Reshaping a nanobody against a bacterial DUF488 protein

The target was a bacterial DUF488 domain-containing protein: MLGRYSMKRGVPKSELPAGRRQDARKHTKHVLRPAAENVEAYLSGEMSWDTFAEAYRALVERRMREDRAPFDALAALARETDVWLGCSCPTKQNPDVRRCHTWLALEQMAAAYPDLDVVFPDP

The starting binder was a 117-residue nanobody: QLQLVESGGGLVQAGGSLRLSCTASGSTGYMGWFRQGPGKEREFVASIFVESGYTYYVDSVKGRFTISRDNAKNTLYLQMNSLKSEDTAVYYCAASRRYSFAKDMHWGKGTRVTVSS

The predicted pose of the binder on its target:
């Protein structure tokens, strides 16, 4: 299955989700990472959530169009084991997990791979 | 259990339009349309995520089909324009009560769409 988790400093391993944890934050090379400038613009208030979400969706669609293979590999891995996309959210600056790029990432993976078990946090 | 009732299928000429409806008996987090053509496996058509309003379409229907939802009525719609013979299929409504697709997916009985040339 594919889900997301909150990356918090000092959390014991026993409180982290089992399976494959993947850092999907802006500074990584993860295929579902957001554009760093858009994260900064959203968190500063210069960009609305709706504009950020549209930009993120377009970015992932472009990445899939240019090279589908890493997305296929992520989906294949998530069929075999539990895979958890990591982000710092929720934070004091961004307290709503529904306003996290990992939420958008889960939606886009679920849409592109309809047979994939994708699990969202409870709202 | 969550129940889904489709309607709006029928016979239509190529280039024509139909609007499918699906009413859910309870709350949903995800709703979508799938279809099964003659001798084919069931395939994804379109989906909507209820809270975000995010919509997604298979490439073959982009620009021709529009998925929408009436939250107050728990009703999903598929507006199908510029219909082609390859759109001939049984169309199934699908929904999940939670944000987990494969493990909590519920299906309607389907509504038949036939596109004649």
């Amino acid at each position: 299955m594919l889900g997301r988790y909150s990356m918090k400093r000092g959390v014991p391993k026993s409180e982290l989700p089992a399976g494959r944890r993947q850092d999907a934050r802006k500074h990584t090379k993860h295929v579902l990472r957001p554009a760093a400038e858009n994260v900064e613009a959203y968190l500063s208030g210069e960009m609305s959530w709706d504009t950020f979400a549209e930009a993120y969706r377009a970015l992932v669609e472009r990445r899939m169009r240019e090279d589908r293979a890493p997305f296929d590999a992520l989906a294949a891995l998530a069929r075999e084991t539990d895979v958890w996309l990591g982000c710092s959210c929720p934070t004091k600056q961004n307290p709503d997990v529904r306003r996290c790029h990992t939420w958008l990432a889960l939606e886009q993976m679920a849409a592109a791979y309809p047979d994939l078990d994708v699990v969202f946090p409870d709202p | 259990q969550l129940q889904l009732v489709e309607s709006g299928g029928g016979l239509v000429q190529a280039g024509g339009s139909l609007r499918l409806s699906c009413t859910a008996s309870g709350s949903t987090g995800y709703m979508g349309w799938f279809r099964q053509g003659p001798g084919k496996e069931r395939e994804f058509v379109a989906s909507i995520f209820v809270e975000s309003g995010y919509t997604y379409y298979v490439d073959s229907v982009k620009g021709r089909f529009t998925i929408s939802r009436d939250n107050a009525k728990n009703t999903l719609y598929l507006q199908m324009n510029s219909l082609k013979s390859e759109d001939t299929a049984v169309y199934y409504c699908a929904a999940s009560r939670r944000y987990s697709f494969a493990k909590d997916m519920h299906w309607g009985k389907g509504t038949r769409v036939t596109v004649s040339s």

The site comprised a helical face of the target, including Trp103, Glu107, Gln108 and Ala110 to Ala112, and the following loop from Pro114 to Phe120. Numbering runs sequentially along each chain, not by an antibody scheme. All structures and binding outcomes here were computed, and none was measured.

Step 1 swapped binder Ser47 to Arg, Tyr99 to Phe and Ser100 to Tyr, which together appeared highly detrimental to predicted binding. Tyr99 had rested on target Trp103, Phe120 and Pro123, while both serines only grazed the target. The variant could not be placed reliably, so no single swap could be blamed.

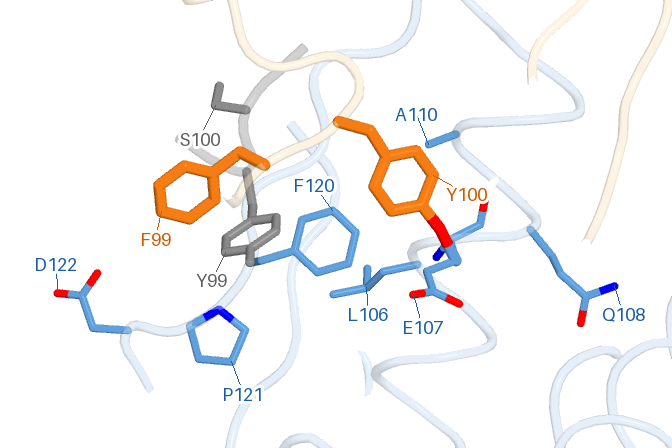
Tyr99 to Phe and Ser100 to Tyr, with old side chains gray, new ones orange, and target residues including Glu107 and Phe120 blue. Dashes in these pictures mark polar contacts in a single prediction; only those that persist from model to model count as bonds in the text.

Step 2 changed binder Phe49 to Arg, and the modelled complex appeared far less stable than the running best, still the starting design. The ring had lain against target Glu107, Ala110 and Phe120. Arginine yielded no dependable arrangement, suggesting that this spot needed nonpolar packing despite the nearby acid.

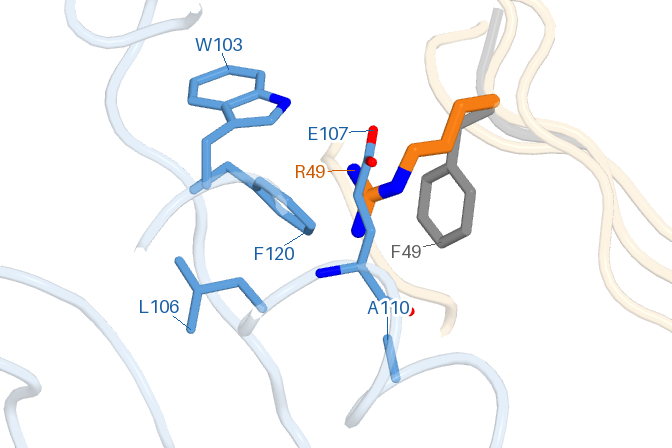
Phe49 to Arg, laid onto the earlier pose, near target Glu107, Ala110 and Phe120.

Step 3 made binder Phe49 to Ile, Glu51 to Asp and Tyr99 to Leu, and recognition was predicted to deteriorate. Both rings had touched target Phe120, and Glu51 had formed a salt bridge with target Arg98. The shorter aspartate may have strained that pairing, but the variant's placement was too uncertain to tell.

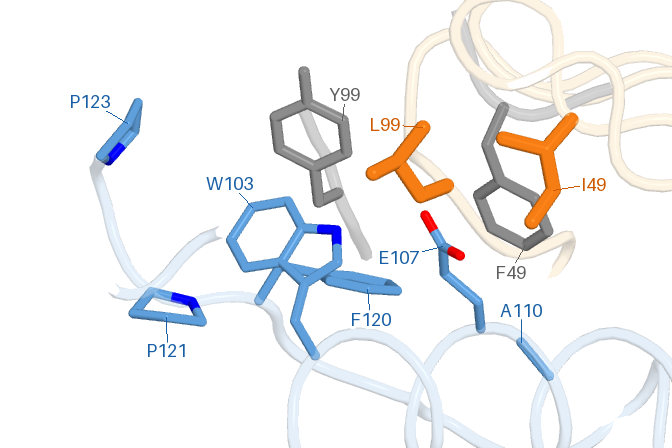
Tyr99 to Leu and Phe49 to Ile, near target Trp103, Glu107 and Phe120.

With binder Lys103 to Arg in step 4, computed binding stayed put. Either side chain lay against target Asp117 and formed a salt bridge with it, so the positive charge probably mattered more than its shape. Lysine was retained.

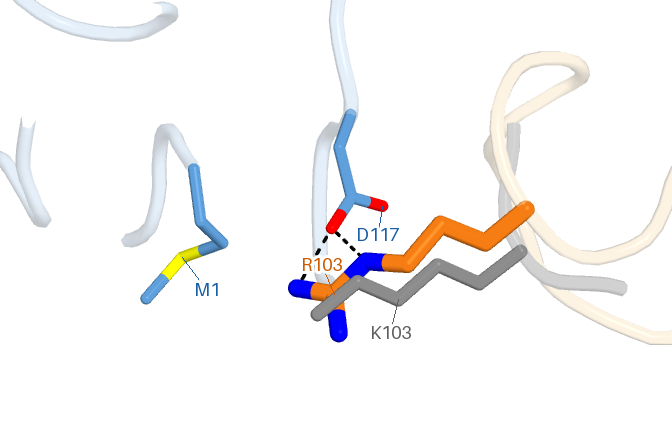
Lys103 to Arg, with target Met1 and Asp117.

In step 5, binder Tyr56 to Leu and Phe101 to Ile appeared detrimental to predicted binding. Tyr56 had covered target Ala111 and Ala112, and Phe101 had met Ala110. Broad rings may cover these small alanines better than branched chains, though no trustworthy structure emerged to confirm it. The starting design remained the running best.

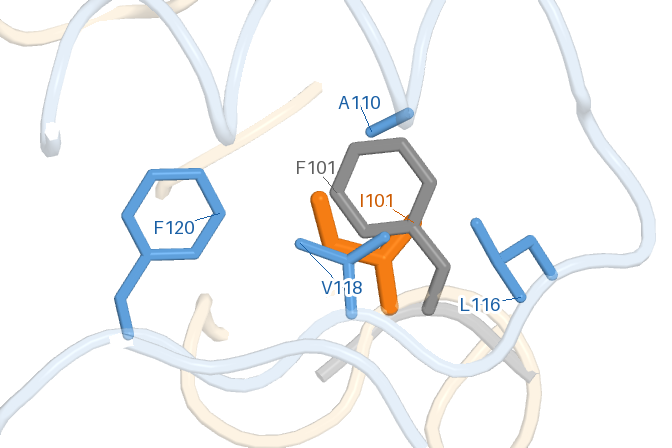
Phe101 to Ile, near target Ala110, Leu116 and Val118.

Carrying binder Ser100 to Met in step 6, the modelled complex appeared more stable than the running best, and the swap was kept. Serine had brushed target Asp117 and Val118, whereas methionine skimmed Val118, Val119 and Phe120. Binder Arg98 also drew near the like-charged target Arg98, so the contacts did not readily explain the gain.

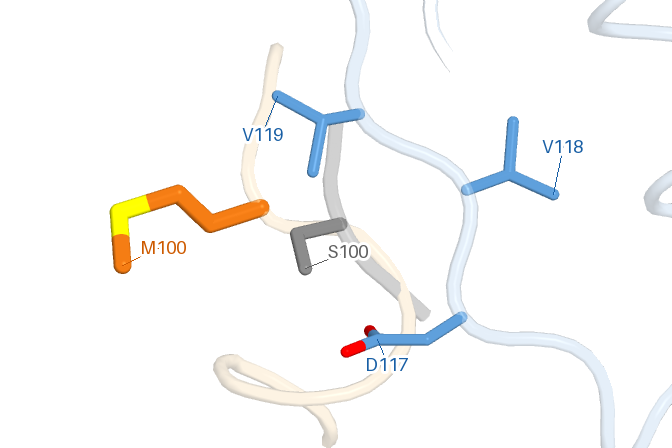
Ser100 to Met, beside target Asp117, Val118 and Val119.

Step 7 made binder Tyr30 to Ile, Tyr99 to Arg and Ala102 to Phe, and recognition was predicted to improve. Position 30 made no lasting contact before or after. Tyr99 had by then lain on target Phe120 and Asp122; Arg99 lay on Trp103 and Phe120, and replaced binder Arg98 as the charge near target Arg98. Phe102 extended alanine's contact with target Asp117 to Asp115 and Leu116, and binder Phe49 picked up target Ala111. Broader packing may have helped, but the credit could not be divided. All three swaps were carried forward.

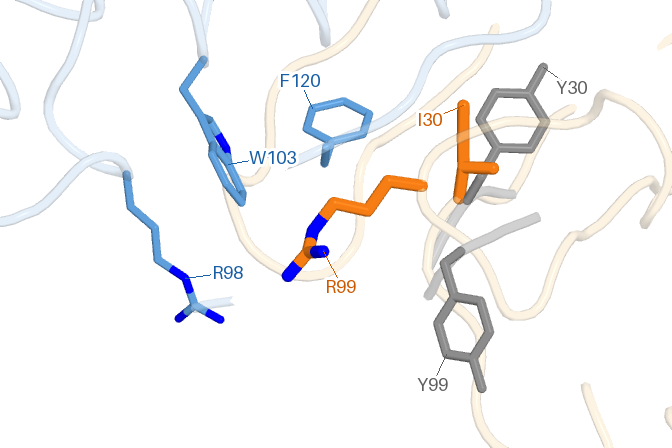
Tyr99 to Arg and Tyr30 to Ile, with the old binder laid onto the new pose and target Arg98, Trp103 and Phe120 drawn.

With binder Arg99 to Ile, Met100 to Arg and Phe102 to Trp in step 8, computed binding went down sharply. The old residues had covered target Trp103, Phe120 and Asp115 to Val118. Two larger side chains may have crowded that loop, but no convincing complex was found, and the swaps were dropped.

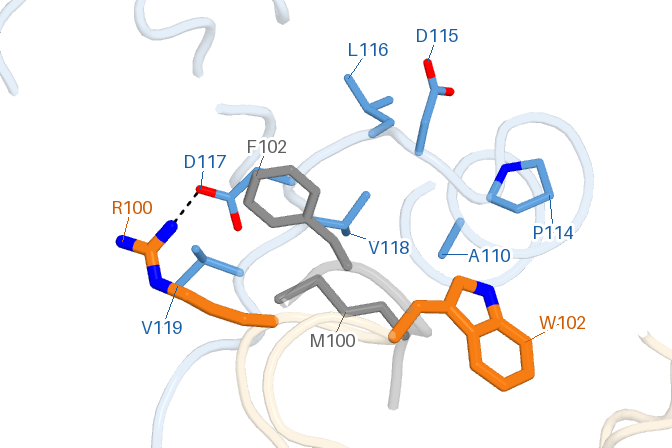
Phe102 to Trp and Met100 to Arg, along target Pro114 to Val119.

In step 9, binder Phe49 to Thr appeared highly detrimental to predicted binding. Phenylalanine had pressed against target Glu107 and Ala111, while the variant had no clear position on the target. Threonine was probably too small or too polar to supply that packing, and it was discarded.

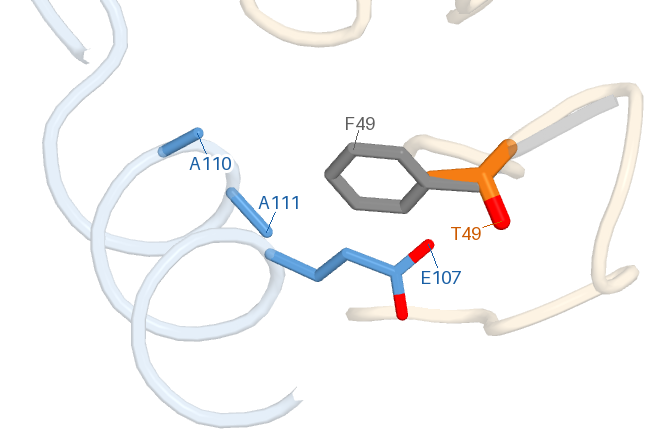
Phe49 to Thr, laid onto the earlier pose, near target Glu107, Ala110 and Ala111.

Carrying binder Met100 to Ser in step 10, the modelled complex appeared far more stable than the running best and replaced it. Methionine had leaned on target Asp117 and Val118, whereas serine hydrogen-bonded to the backbone of Leu116. Binder Phe102 lost touch with target Asp115. This reversal of step 6 suggested that the best residue depended on its neighbours: serine now made a bond it had lacked in the starting design.

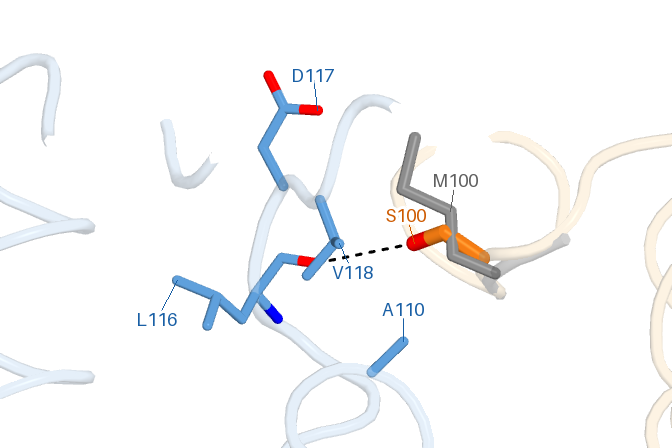
Met100 to Ser, beside target Leu116, Asp117 and Val118.

Step 11 made binder Phe49 to Ile, and recognition was predicted to improve. Isoleucine preserved the contacts with target Glu107 and Ala111. Around it, binder Ser47 gained a hydrogen bond to the target's Ala111 backbone, binder Phe44 met target Pro114, and binder Tyr54 shifted from target Glu107 to Ala111. A compact but still hydrophobic side chain apparently let its neighbours settle closer. The swap was kept, although it had been part of a losing combination in step 3.

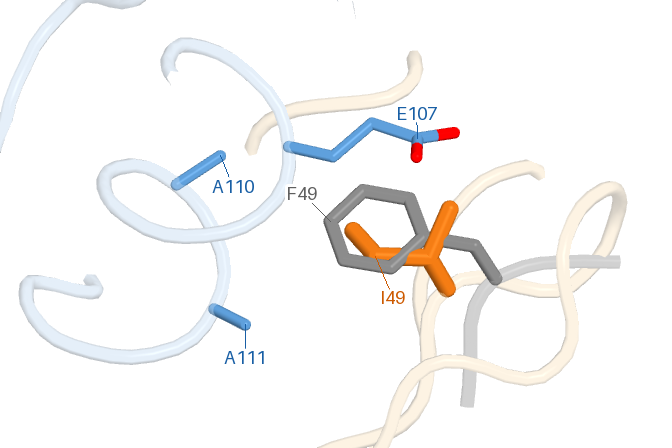
Phe49 to Ile, near target Glu107, Ala110 and Ala111.

With binder Tyr56 to Phe in step 12, computed binding was essentially unchanged. The ring still covered target Ala111 and Ala112 but lost its hydrogen bond to Arg68, implying that the hydroxyl added little. Tyrosine stayed.

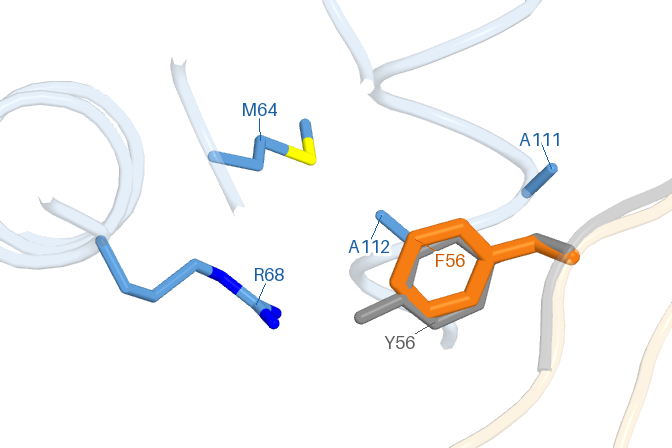
Tyr56 to Phe, with target Met64, Arg68, Ala111 and Ala112.

In step 13, binder Arg99 to Leu and Phe102 to Ala appeared beneficial to predicted binding. Leucine held on to target Trp103 and Phe120 without placing a positive charge near target Arg98. Alanine gave up target Leu116 but retained Asp117. Binder Arg98 and Ser100 each gained a hydrogen bond to the target's Val118 backbone, and binder Lys103 settled against target Asp117. Less repulsion and a closer fit between the loops may both have contributed, and the pair entered the running best.

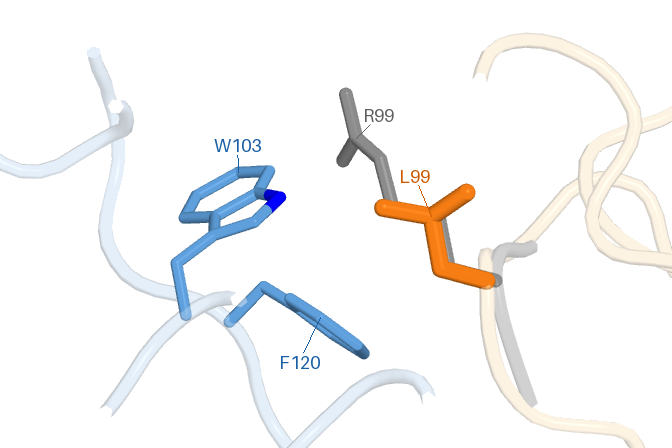
Arg99 to Leu, with target Trp103 and Phe120.

Carrying binder Phe101 to Trp in step 14, the modelled complex appeared far less stable than the running best. Either ring touched target Pro114, but with tryptophan, binder Ser47 lost its backbone hydrogen bond and binder Ile49 lost target Glu107 and Ala111. The larger ring probably pushed these residues off the helix, and phenylalanine was retained.

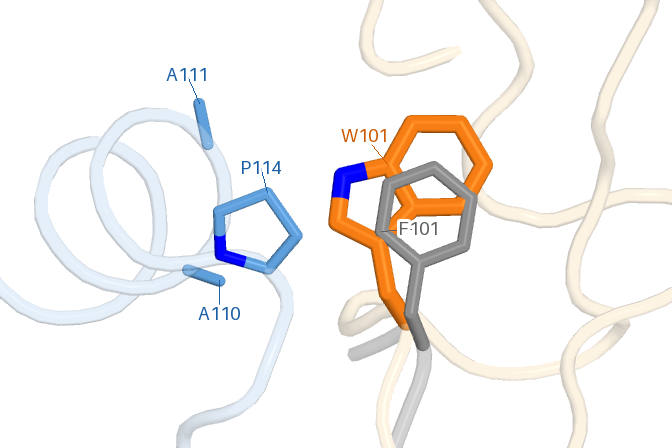
Phe101 to Trp, near target Ala110, Ala111 and Pro114.

Step 15 made binder Tyr54 to Lys and Lys103 to His, and recognition was predicted to deteriorate severely. Tyr54 had lain against target Arg57, Gln108 and Ala111, hydrogen-bonding to Glu61 and Gln108, while Lys103 had paired with target Asp117. Losing the ring, the salt bridge or both could explain why this rejected variant found no reliable fit.

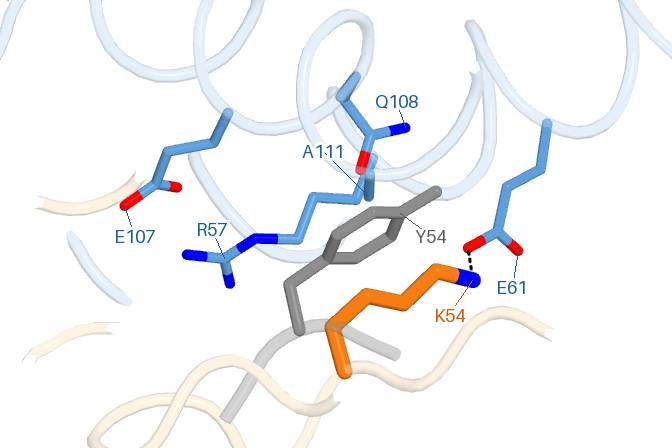
Tyr54 to Lys, near target Arg57, Glu61 and Gln108.

With binder Ser47 to Glu and Tyr54 to Leu in step 16, computed binding fell steeply. The new contacts could not be established. Glutamate may have been too large for the place where serine bonded to the target's Ala111 backbone, and leucine lacked tyrosine's hydrogen-bonding hydroxyl. Neither swap was kept.

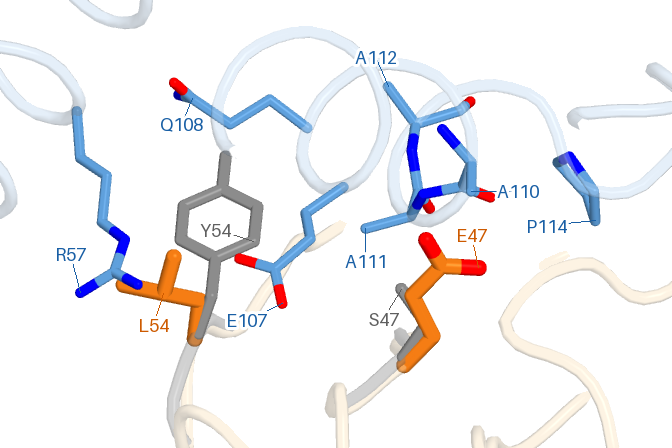
Tyr54 to Leu and Ser47 to Glu, laid onto the earlier pose, near target Arg57, Gln108 and Ala111.

The best design overall came from step 13: QLQLVESGGGLVQAGGSLRLSCTASGSTGIMGWFRQGPGKEREFVASIIVESGYTYYVDSVKGRFTISRDNAKNTLYLQMNSLKSEDTAVYYCAASRRLSFAKDMHWGKGTRVTVSS

It differed from the start by Tyr30 to Ile, Phe49 to Ile and Tyr99 to Leu, and was predicted to bind far better, with a confidently modelled interface. Ile30 was never tested alone and may simply have come along with its partners.

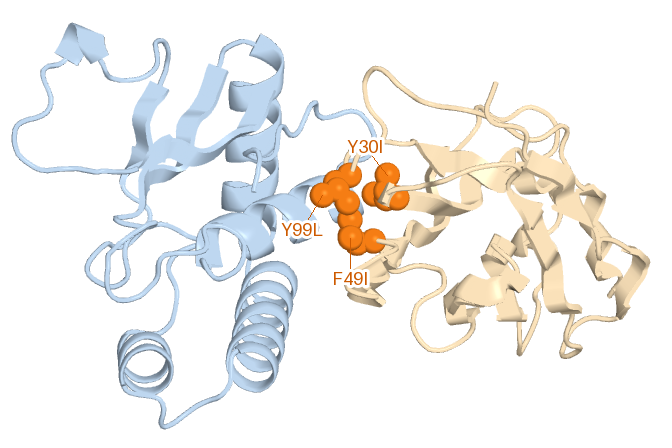
The final complex, with the target pale blue, the binder pale orange and the changed side chains as orange spheres.

On the target's helical face, the predictions favored a compact hydrophobic residue at binder position 49 and an aromatic ring at 56 over the alanines. The best model also relied on binder Ser47 for a backbone hydrogen bond and Tyr54 for reaching target Glu61 and Gln108, although neither was varied alone. Binder Phe34, Phe44 and Phe101 gathered around target Pro114.

Along the target's loop, the predictions favored binder Leu99 against target Trp103 and Phe120, serine at 100 bonding to the backbone, a small residue at 102 when paired with Leu99, and positive charges at binder 98 and 103 facing target Asp117. They argued against charged or small polar residues at 49, tryptophan at 101 and, less certainly, large charged residues at 47 or removal of the rings at 54 and 56.